The target is a cupin type-2 domain-containing protein.

Target sequence: MSQFEKRFVHDEDLTWETVGEGLRRKIMSYDNNVMMVKVAFEKGAIGSLHSHYHTQISYVESGAFEITIEGKTEVLKQGDTYYIPPHIVHGAVALEAGVLVDVFAPFREDFV

Starting binder sequence: DELEAVYALIRFVIQLAEMGDPNAIYIAYRIVRRLYDEIDGDDRDRATLRRHLDHFLDQLERKMRRQ

In silico complex, binder last:
């Protein structure tokens, strides 16, 4: 089922997709300009160091994370946010089981 | 600072690993291994980097075994 241009998204109608060890992803909605996804981490799960041309803003929906952005690591918890400019290396380590909400501009064509 | 240079090199290494070719993966592995062995310090930035590099080594080792 396509989440393309979906205006109302009920979280319970969507299923998680495994995308790595202790990592699951759920695409909420998107168009050509923007995409929102959720990534669920088990405790200790690692979001690999990575870069992409998409601008990213992320929000900690639950849990606590060590967020690394180009050499600086901060602990962020529920309610906190972070910003990744294009091409900046970043990663995450889940200190507790939790969920990150990632917003990309433009959309991550590699996820669909 | 020193970590900025390390992360610039990591950016190249990510690109090498994404090429997927066995030589590129081996070179990426060698660079990450050296970085991992050379990190000195127990501050949060270095401890977390060490965890990420260890994770990256595991991923690269799996790719090399699949050859």
């Amino acid at each position: 089922m396509s989440q393309f241009e979906k205006r109302f998204v009920h979280d319970e109608d969507l299923t998680w997709e495994t995308v790595g060890e202790g990592l699951r992803r759920k695409i909420m909605s998107y168009d050509n300009n923007v995409m929102m996804v959720k990534v669920a981490f088990e405790k200790g799960a690692i979001g690999s160091l990575h870069s992409h041309y998409h601008t990213q803003i992320s929000y900690v929906e639950s849990g606590a994370f060590e967020i690394t952005i180009e050499g600086k690591t901060e602990v962020l918890k529920q309610g906190d946010t972070y910003y990744i400019p294009p091409h900046i290396v970043h990663g995450a380590v889940a200190l507790e089981a939790g969920v990150l909400v990632d917003v990309f501009a433009p959309f991550r064509e590699d996820f669909v | 600072d020193e970590l900025e240079a390390v992360y610039a090199l990591i950016r190249f290494v990510i690109q090498l690993a994404e090429m997927g070719d066995p030589n590129a993966i081996y070179i990426a592995y060698r660079i990450v291994r050296r970085l991992y062995d050379e990190i000195d310090g127990d501050d949060r930035d270095r401890a977390t980097l060490r965890r990420h590099l260890d994770h990256f080594l595991d991923q690269l080792e799996r790719k090399m075994r699949r050859q």

All structures and binding effects described here are computed, and none is measured.

Introduced together into the starting binder, Arg51Asn, His55Leu and Arg62Ala are a large predicted setback for binding. In the parent, these third-helix residues all make polar contacts: Arg51 and Arg62 form salt bridges with target Glu66 and Glu21, while His55 lies against target Ile46 and hydrogen-bonds to Ser48. The variant has no reliable bound pose. Losing both charges and the hydrogen bond is a plausible cause, though the mutations cannot be judged separately.

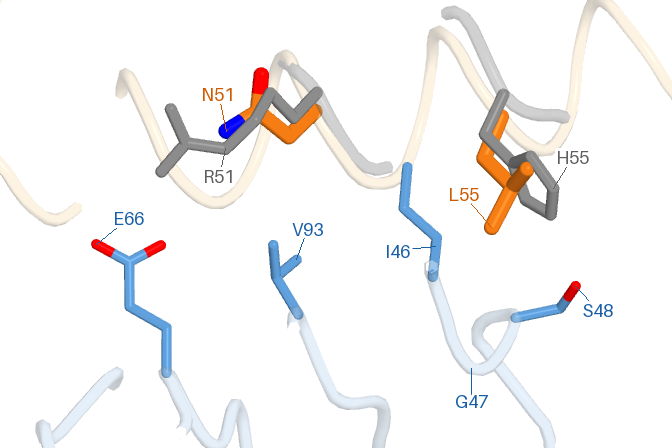
Arg51Asn and His55Leu laid onto the parent's pose near target Ile46, Ser48 and Glu66, with old side chains gray, new ones orange and target residues blue. Only one of the repeated predictions is pictured each time, with dashes for its possible hydrogen bonds; only those that persist from model to model count as bonds in the text.

If you make Ile10Leu, Arg11Lys and His52Asn in the starting binder, predicted binding drops sharply. On the parent's first helix, Ile10 touches target Leu49, and Arg11 lies along target His87 and Val89. On the third, His52 rests on target Leu49, Gly91, Ala92 and Val93. The substitutions are chemically mild, yet the variant cannot be placed with confidence, which suggests that side-chain shape matters at one or more of these positions.

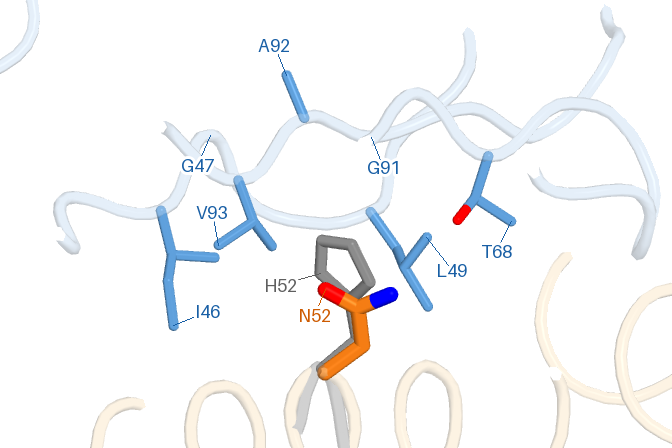
His52Asn beside target Leu49, Gly91, Ala92 and Val93.

The predicted effect of Thr48Val on affinity is beneficial. Thr48, on the binder's third helix, hydrogen-bonds to target Glu66 and touches Thr73. Valine has nearly the same shape, with a methyl in place of the hydroxyl, so it gives up the hydrogen bond but packs against both residues. Binder Arg11 also gains a salt bridge to target Glu70. A compact nonpolar contact seems to be worth more here than the hydrogen bond. This variant becomes the parent.

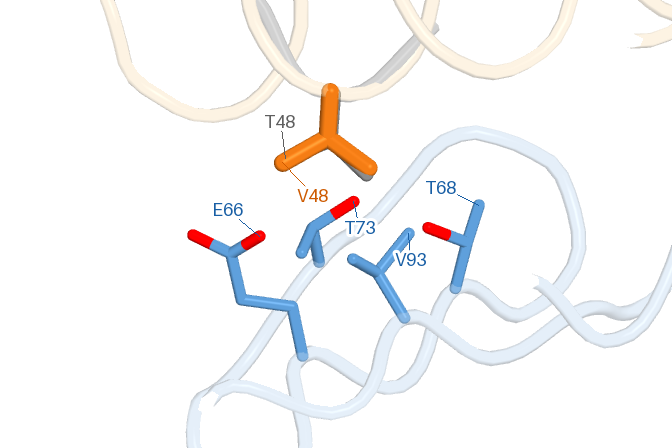
Thr48Val near target Glu66 and Thr73.

Introduced into this parent, Arg44Ser is a predicted setback. Binder Arg44 leans on target Thr73, whereas serine makes no lasting contact and is probably too short to reach. Nearby, binder Asp45 loses its hydrogen bond to the Thr73 backbone, and Val48 its contact with target Glu66. Binder Arg11 trades the Glu70 salt bridge for contact with target His87. Position 44 may help seat this end of the helix against the target strand.

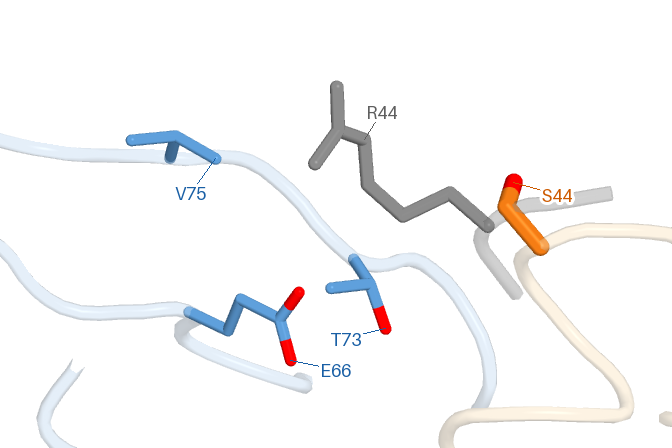
Arg44Ser near target Glu66, Thr73 and Val75.

If you make Val48Ile in the parent, binding is expected to go down. Isoleucine still touches target Glu66 and Thr73, but binder Arg44 and Asp45 lose their respective contact and hydrogen bond with Thr73. Binder Arg11 again leaves target Glu70 for His87. The extra carbon may hold the helix slightly off the strand, making valine the better fit.

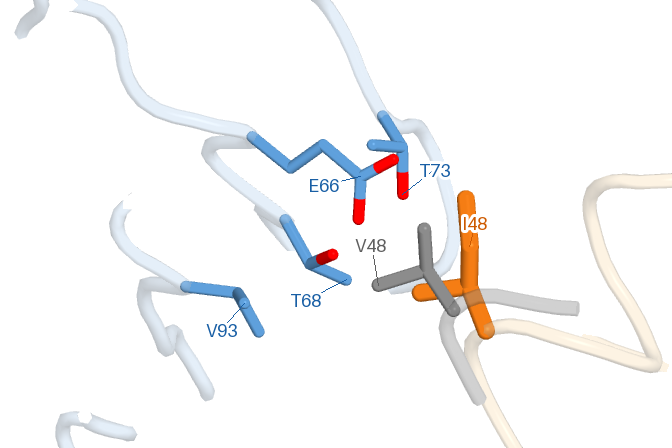
Val48Ile near target Glu66, Thr68, Thr73 and Val93.

The computed effect of Tyr7Leu, His52Leu and His55Leu together is strongly detrimental. In the parent, first-helix Tyr7 spreads across target Leu49, Thr68, Glu70, Gly71 and Val89. His52 covers target Leu49, Gly91 and Val93, and His55 contacts target Ile46 and Ser48. With leucines in their place, no dependable pose emerges. Leucine has neither a flat ring nor a hydrogen-bonding group, but which loss matters is unresolved.

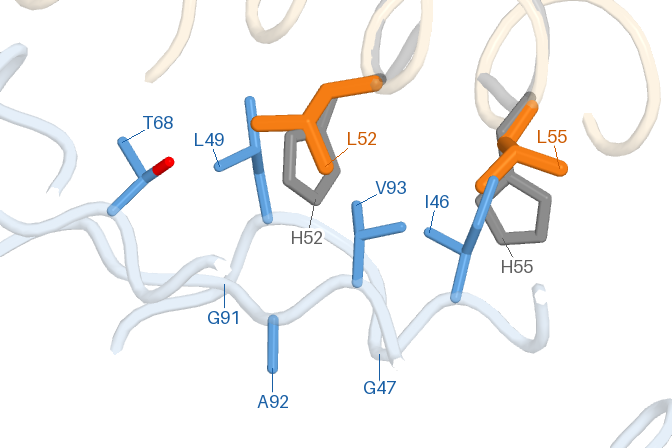
His52Leu and His55Leu laid onto the parent's pose near target Ile46, Leu49, Gly91 and Val93.

Introduced together, Arg11Glu, Leu49Ile and His55Asp are a major setback for predicted binding. Binder Arg11 pairs with target Glu70 and hydrogen-bonds to the His87 backbone; glutamate does neither, retaining only contact with Val89. The binder's Leu49 grazes the target's own Leu49, and isoleucine loses even that. Asp55 still touches target Ile46 and hydrogen-bonds to Ser48. The binder shifts, with Tyr7 leaving target Glu70 and Val89, and Arg44 leaving Thr73. Repulsion from target Glu70 may contribute, although the charge reversal is not tested alone.

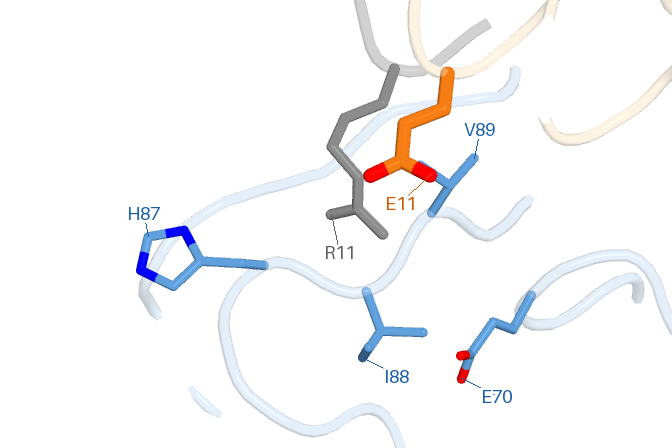
Arg11Glu near target Glu70, His87 and Val89.

If you make Ile10Trp, Arg44Tyr, Leu49Lys and Arg62Val in the parent, modelled binding falls steeply. Large rings replace the binder side chains that touch target Leu49 and Thr73, a charge appears at binder position 49 near the target's leucine, and the salt bridge to target Glu21 is removed. No convincing complex results, so crowding and unfavorable charge changes remain only possible explanations.

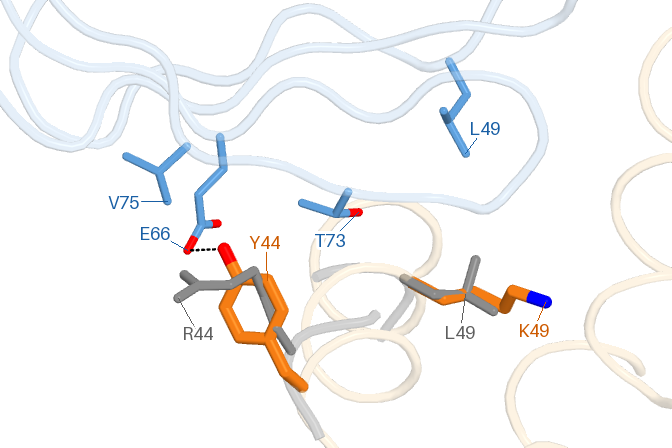
Arg44Tyr and Leu49Lys near target Leu49, Glu66 and Thr73.

The expected effect of Tyr7Val, Arg51Asp, His52Glu and His55Val together is severely detrimental. In the parent, Arg51 lies across target Ile46 and Val93 and pairs with Glu66, so aspartate brings a like charge toward that glutamate. Binder Glu52 would face the largely nonpolar patch that His52 covers, Val55 cannot hydrogen-bond to target Ser48, and Val7 is much smaller than tyrosine. The variant lacks a trustworthy pose, and no single mutation can be blamed.

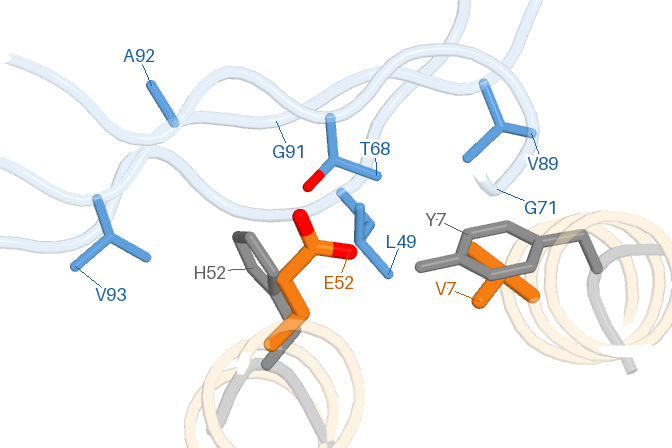
His52Glu and Tyr7Val laid onto the parent's pose near target Leu49, Thr68, Val89 and Val93.

Introduced alone into the same parent, Tyr7Val is a predicted improvement. Of the broad target surface that tyrosine covers, valine touches only Glu70, and binder Arg11 loses its hydrogen bond to the target His87 backbone. However, binder Leu3 now reaches target Lys72, Asp45 forms a salt bridge with that lysine, and binder Leu49 meets target Gly71. Removing the ring may let both helices settle closer to this loop. A mutation from a poorly performing combination can thus be useful by itself, and this variant becomes the parent.

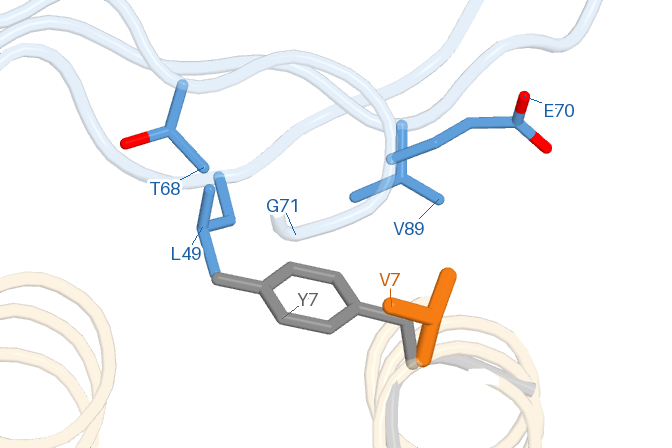
Tyr7Val near target Leu49, Thr68, Glu70, Gly71 and Val89.

If you make Gln59Glu in this parent, predicted binding stays about the same. Both side chains hydrogen-bond from the third helix to target Ser48, whose hydroxyl can partner an amide or a carboxylate. Binder Leu49 loses contact with target Gly71 at no evident cost. The parent keeps Gln59.

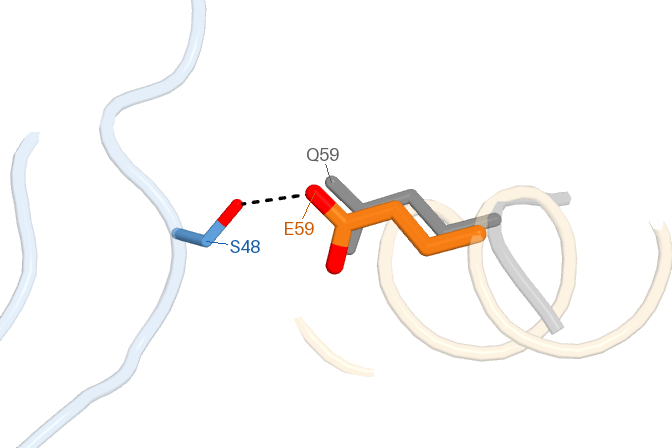
Gln59Glu beside target Ser48.

The predicted effect of Leu3Ile on affinity is strongly detrimental. Leu3, near the start of the binder's first helix, rests against target Lys72, and its isomer leaves the binder without a credible pose. Branching next to the backbone could disturb the helix or its fit, but the modest contact at stake does not explain so large a drop.

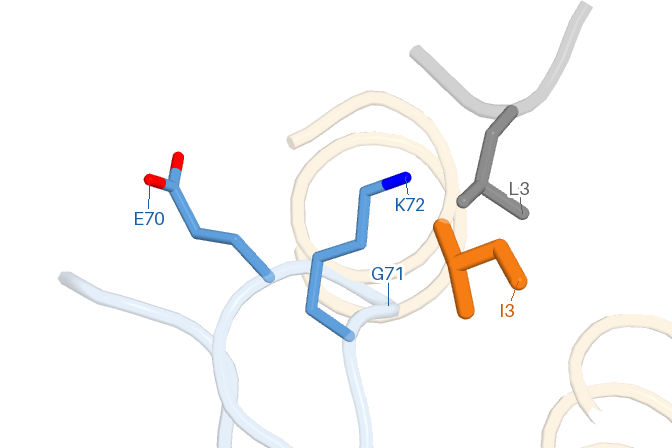
Leu3Ile laid onto the parent's pose near target Glu70, Gly71 and Lys72.

Introduced together, Ile14Leu, Arg44Leu and Asp45Ser are a computed improvement for binding. On the first helix, Ile14 touches target His50 and Val89, while Leu14 touches His50 and Leu49. Leu44 preserves the contact with target Thr73, suggesting that this position needs reach more than charge. Ser45 gives up the salt bridge to target Lys72 but still touches it and hydrogen-bonds to the Thr73 backbone. Binder Leu3 loses contact with Lys72. The gain cannot be assigned to any one mutation, and all three carry into the new parent.

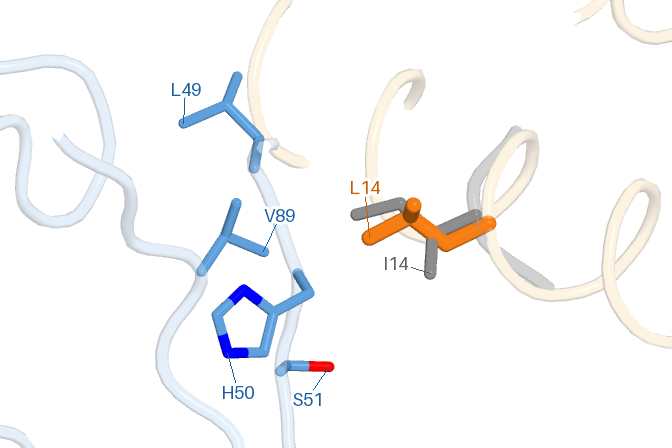
Ile14Leu near target Leu49, His50 and Val89.

If you make His52Gln in this parent, binding is predicted to go down sharply. The binder's histidine ring lies against target Leu49, Gly91 and Val93, and with glutamine no reliable pose is found. In these surroundings, a flexible amide apparently cannot replace the ring's packing.

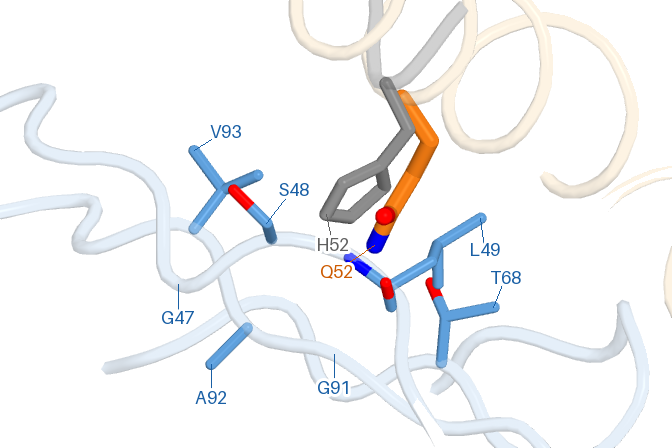
His52Gln laid onto the parent's pose near target Leu49, Gly91 and Val93.

The expected effect of Ala47Arg, His52Gln, Leu53Phe and Phe56Met together on the same parent is beneficial. Gln52 now touches target Leu49 and hydrogen-bonds to the backbone of Gly47 and Leu49, replacing histidine's contacts with Gly91 and Val93. Binder positions 47 and 53 make no steady target contact before or after, and Met56 only brushes target Leu49, which Phe56 does not steadily reach. Binder Arg51 regains its Ile46 contact and Glu66 salt bridge, and Leu3 meets target Gly71. Since His52Gln alone is harmful, its companions probably adjust the third helix so that the amide can reach the target backbone, though which of them matters is unknown. This variant becomes the parent.

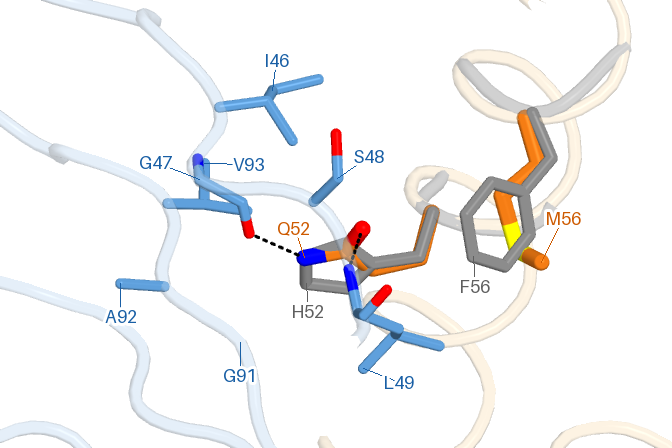
His52Gln and Phe56Met near target Gly47, Ser48 and Leu49.

Introduced together into this parent, Arg11Glu, Leu49Phe and Gln59Lys are a large predicted setback. Binder Glu11 loses arginine's salt bridge to target Glu70 and just touches Val89. Binder Phe49 extends leucine's contact with target Gly71 to Leu49 and Thr68, and Lys59 keeps the hydrogen bond to target Ser48. Binder Ile10 moves from target Leu49 to Val89, and Ser45 leaves target Lys72. The charge reversal is again a suspect, but the larger ring could also displace its neighbors.

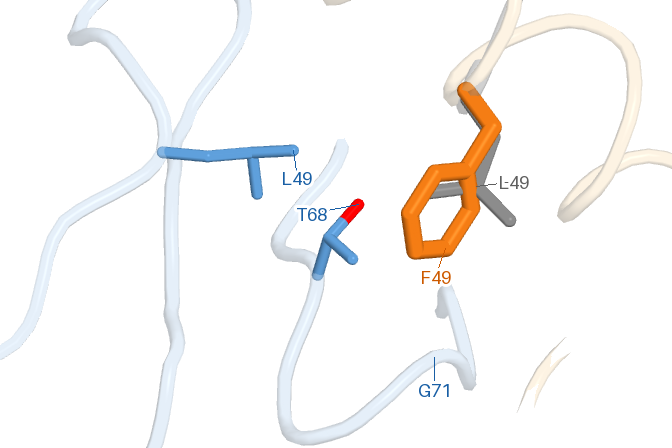
Leu49Phe near target Leu49, Thr68 and Gly71.

The best design overall carries Tyr7Val, Ile14Leu, Arg44Leu, Asp45Ser, Ala47Arg, Thr48Val, His52Gln, Leu53Phe and Phe56Met. It has a confidently modelled interface and is predicted to bind far better than the start.

Final binder sequence: DELEAVVALIRFVLQLAEMGDPNAIYIAYRIVRRLYDEIDGDDLSRRVLRRQFDHMLDQLERKMRRQ

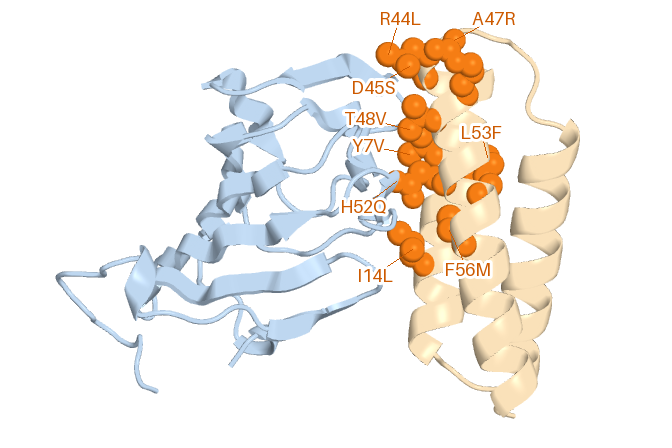
The final complex, with the target pale blue, the binder pale orange and side chains that differ from the start as orange spheres.

Against this target, the predictions favor a binder whose first and third helices share the interface. On the first, they favor Leu3 and a compact Val7 against the target's Glu70 to Lys72 stretch, aliphatic side chains at 10 and 14 around target Leu49, and a positive Arg11 opposite Glu70.

On the third, they favor a side chain at 44 long enough to reach target Thr73, a hydrogen bond from 45 to that residue's backbone, a snug valine at 48, and Arg51 paired with target Glu66. Position 52 needs either histidine for packing or, when accompanied by the changes at 47, 53 and 56, glutamine for backbone hydrogen bonds. His55 and a polar residue at 59 engage target Ser48.

The predictions disfavor isoleucine at binder positions 3 and 48, serine at 44, and Gln52 without its companions. Acidic residues at 11 and 51 and replacements of His55 also look risky, although that evidence comes only from combined mutations.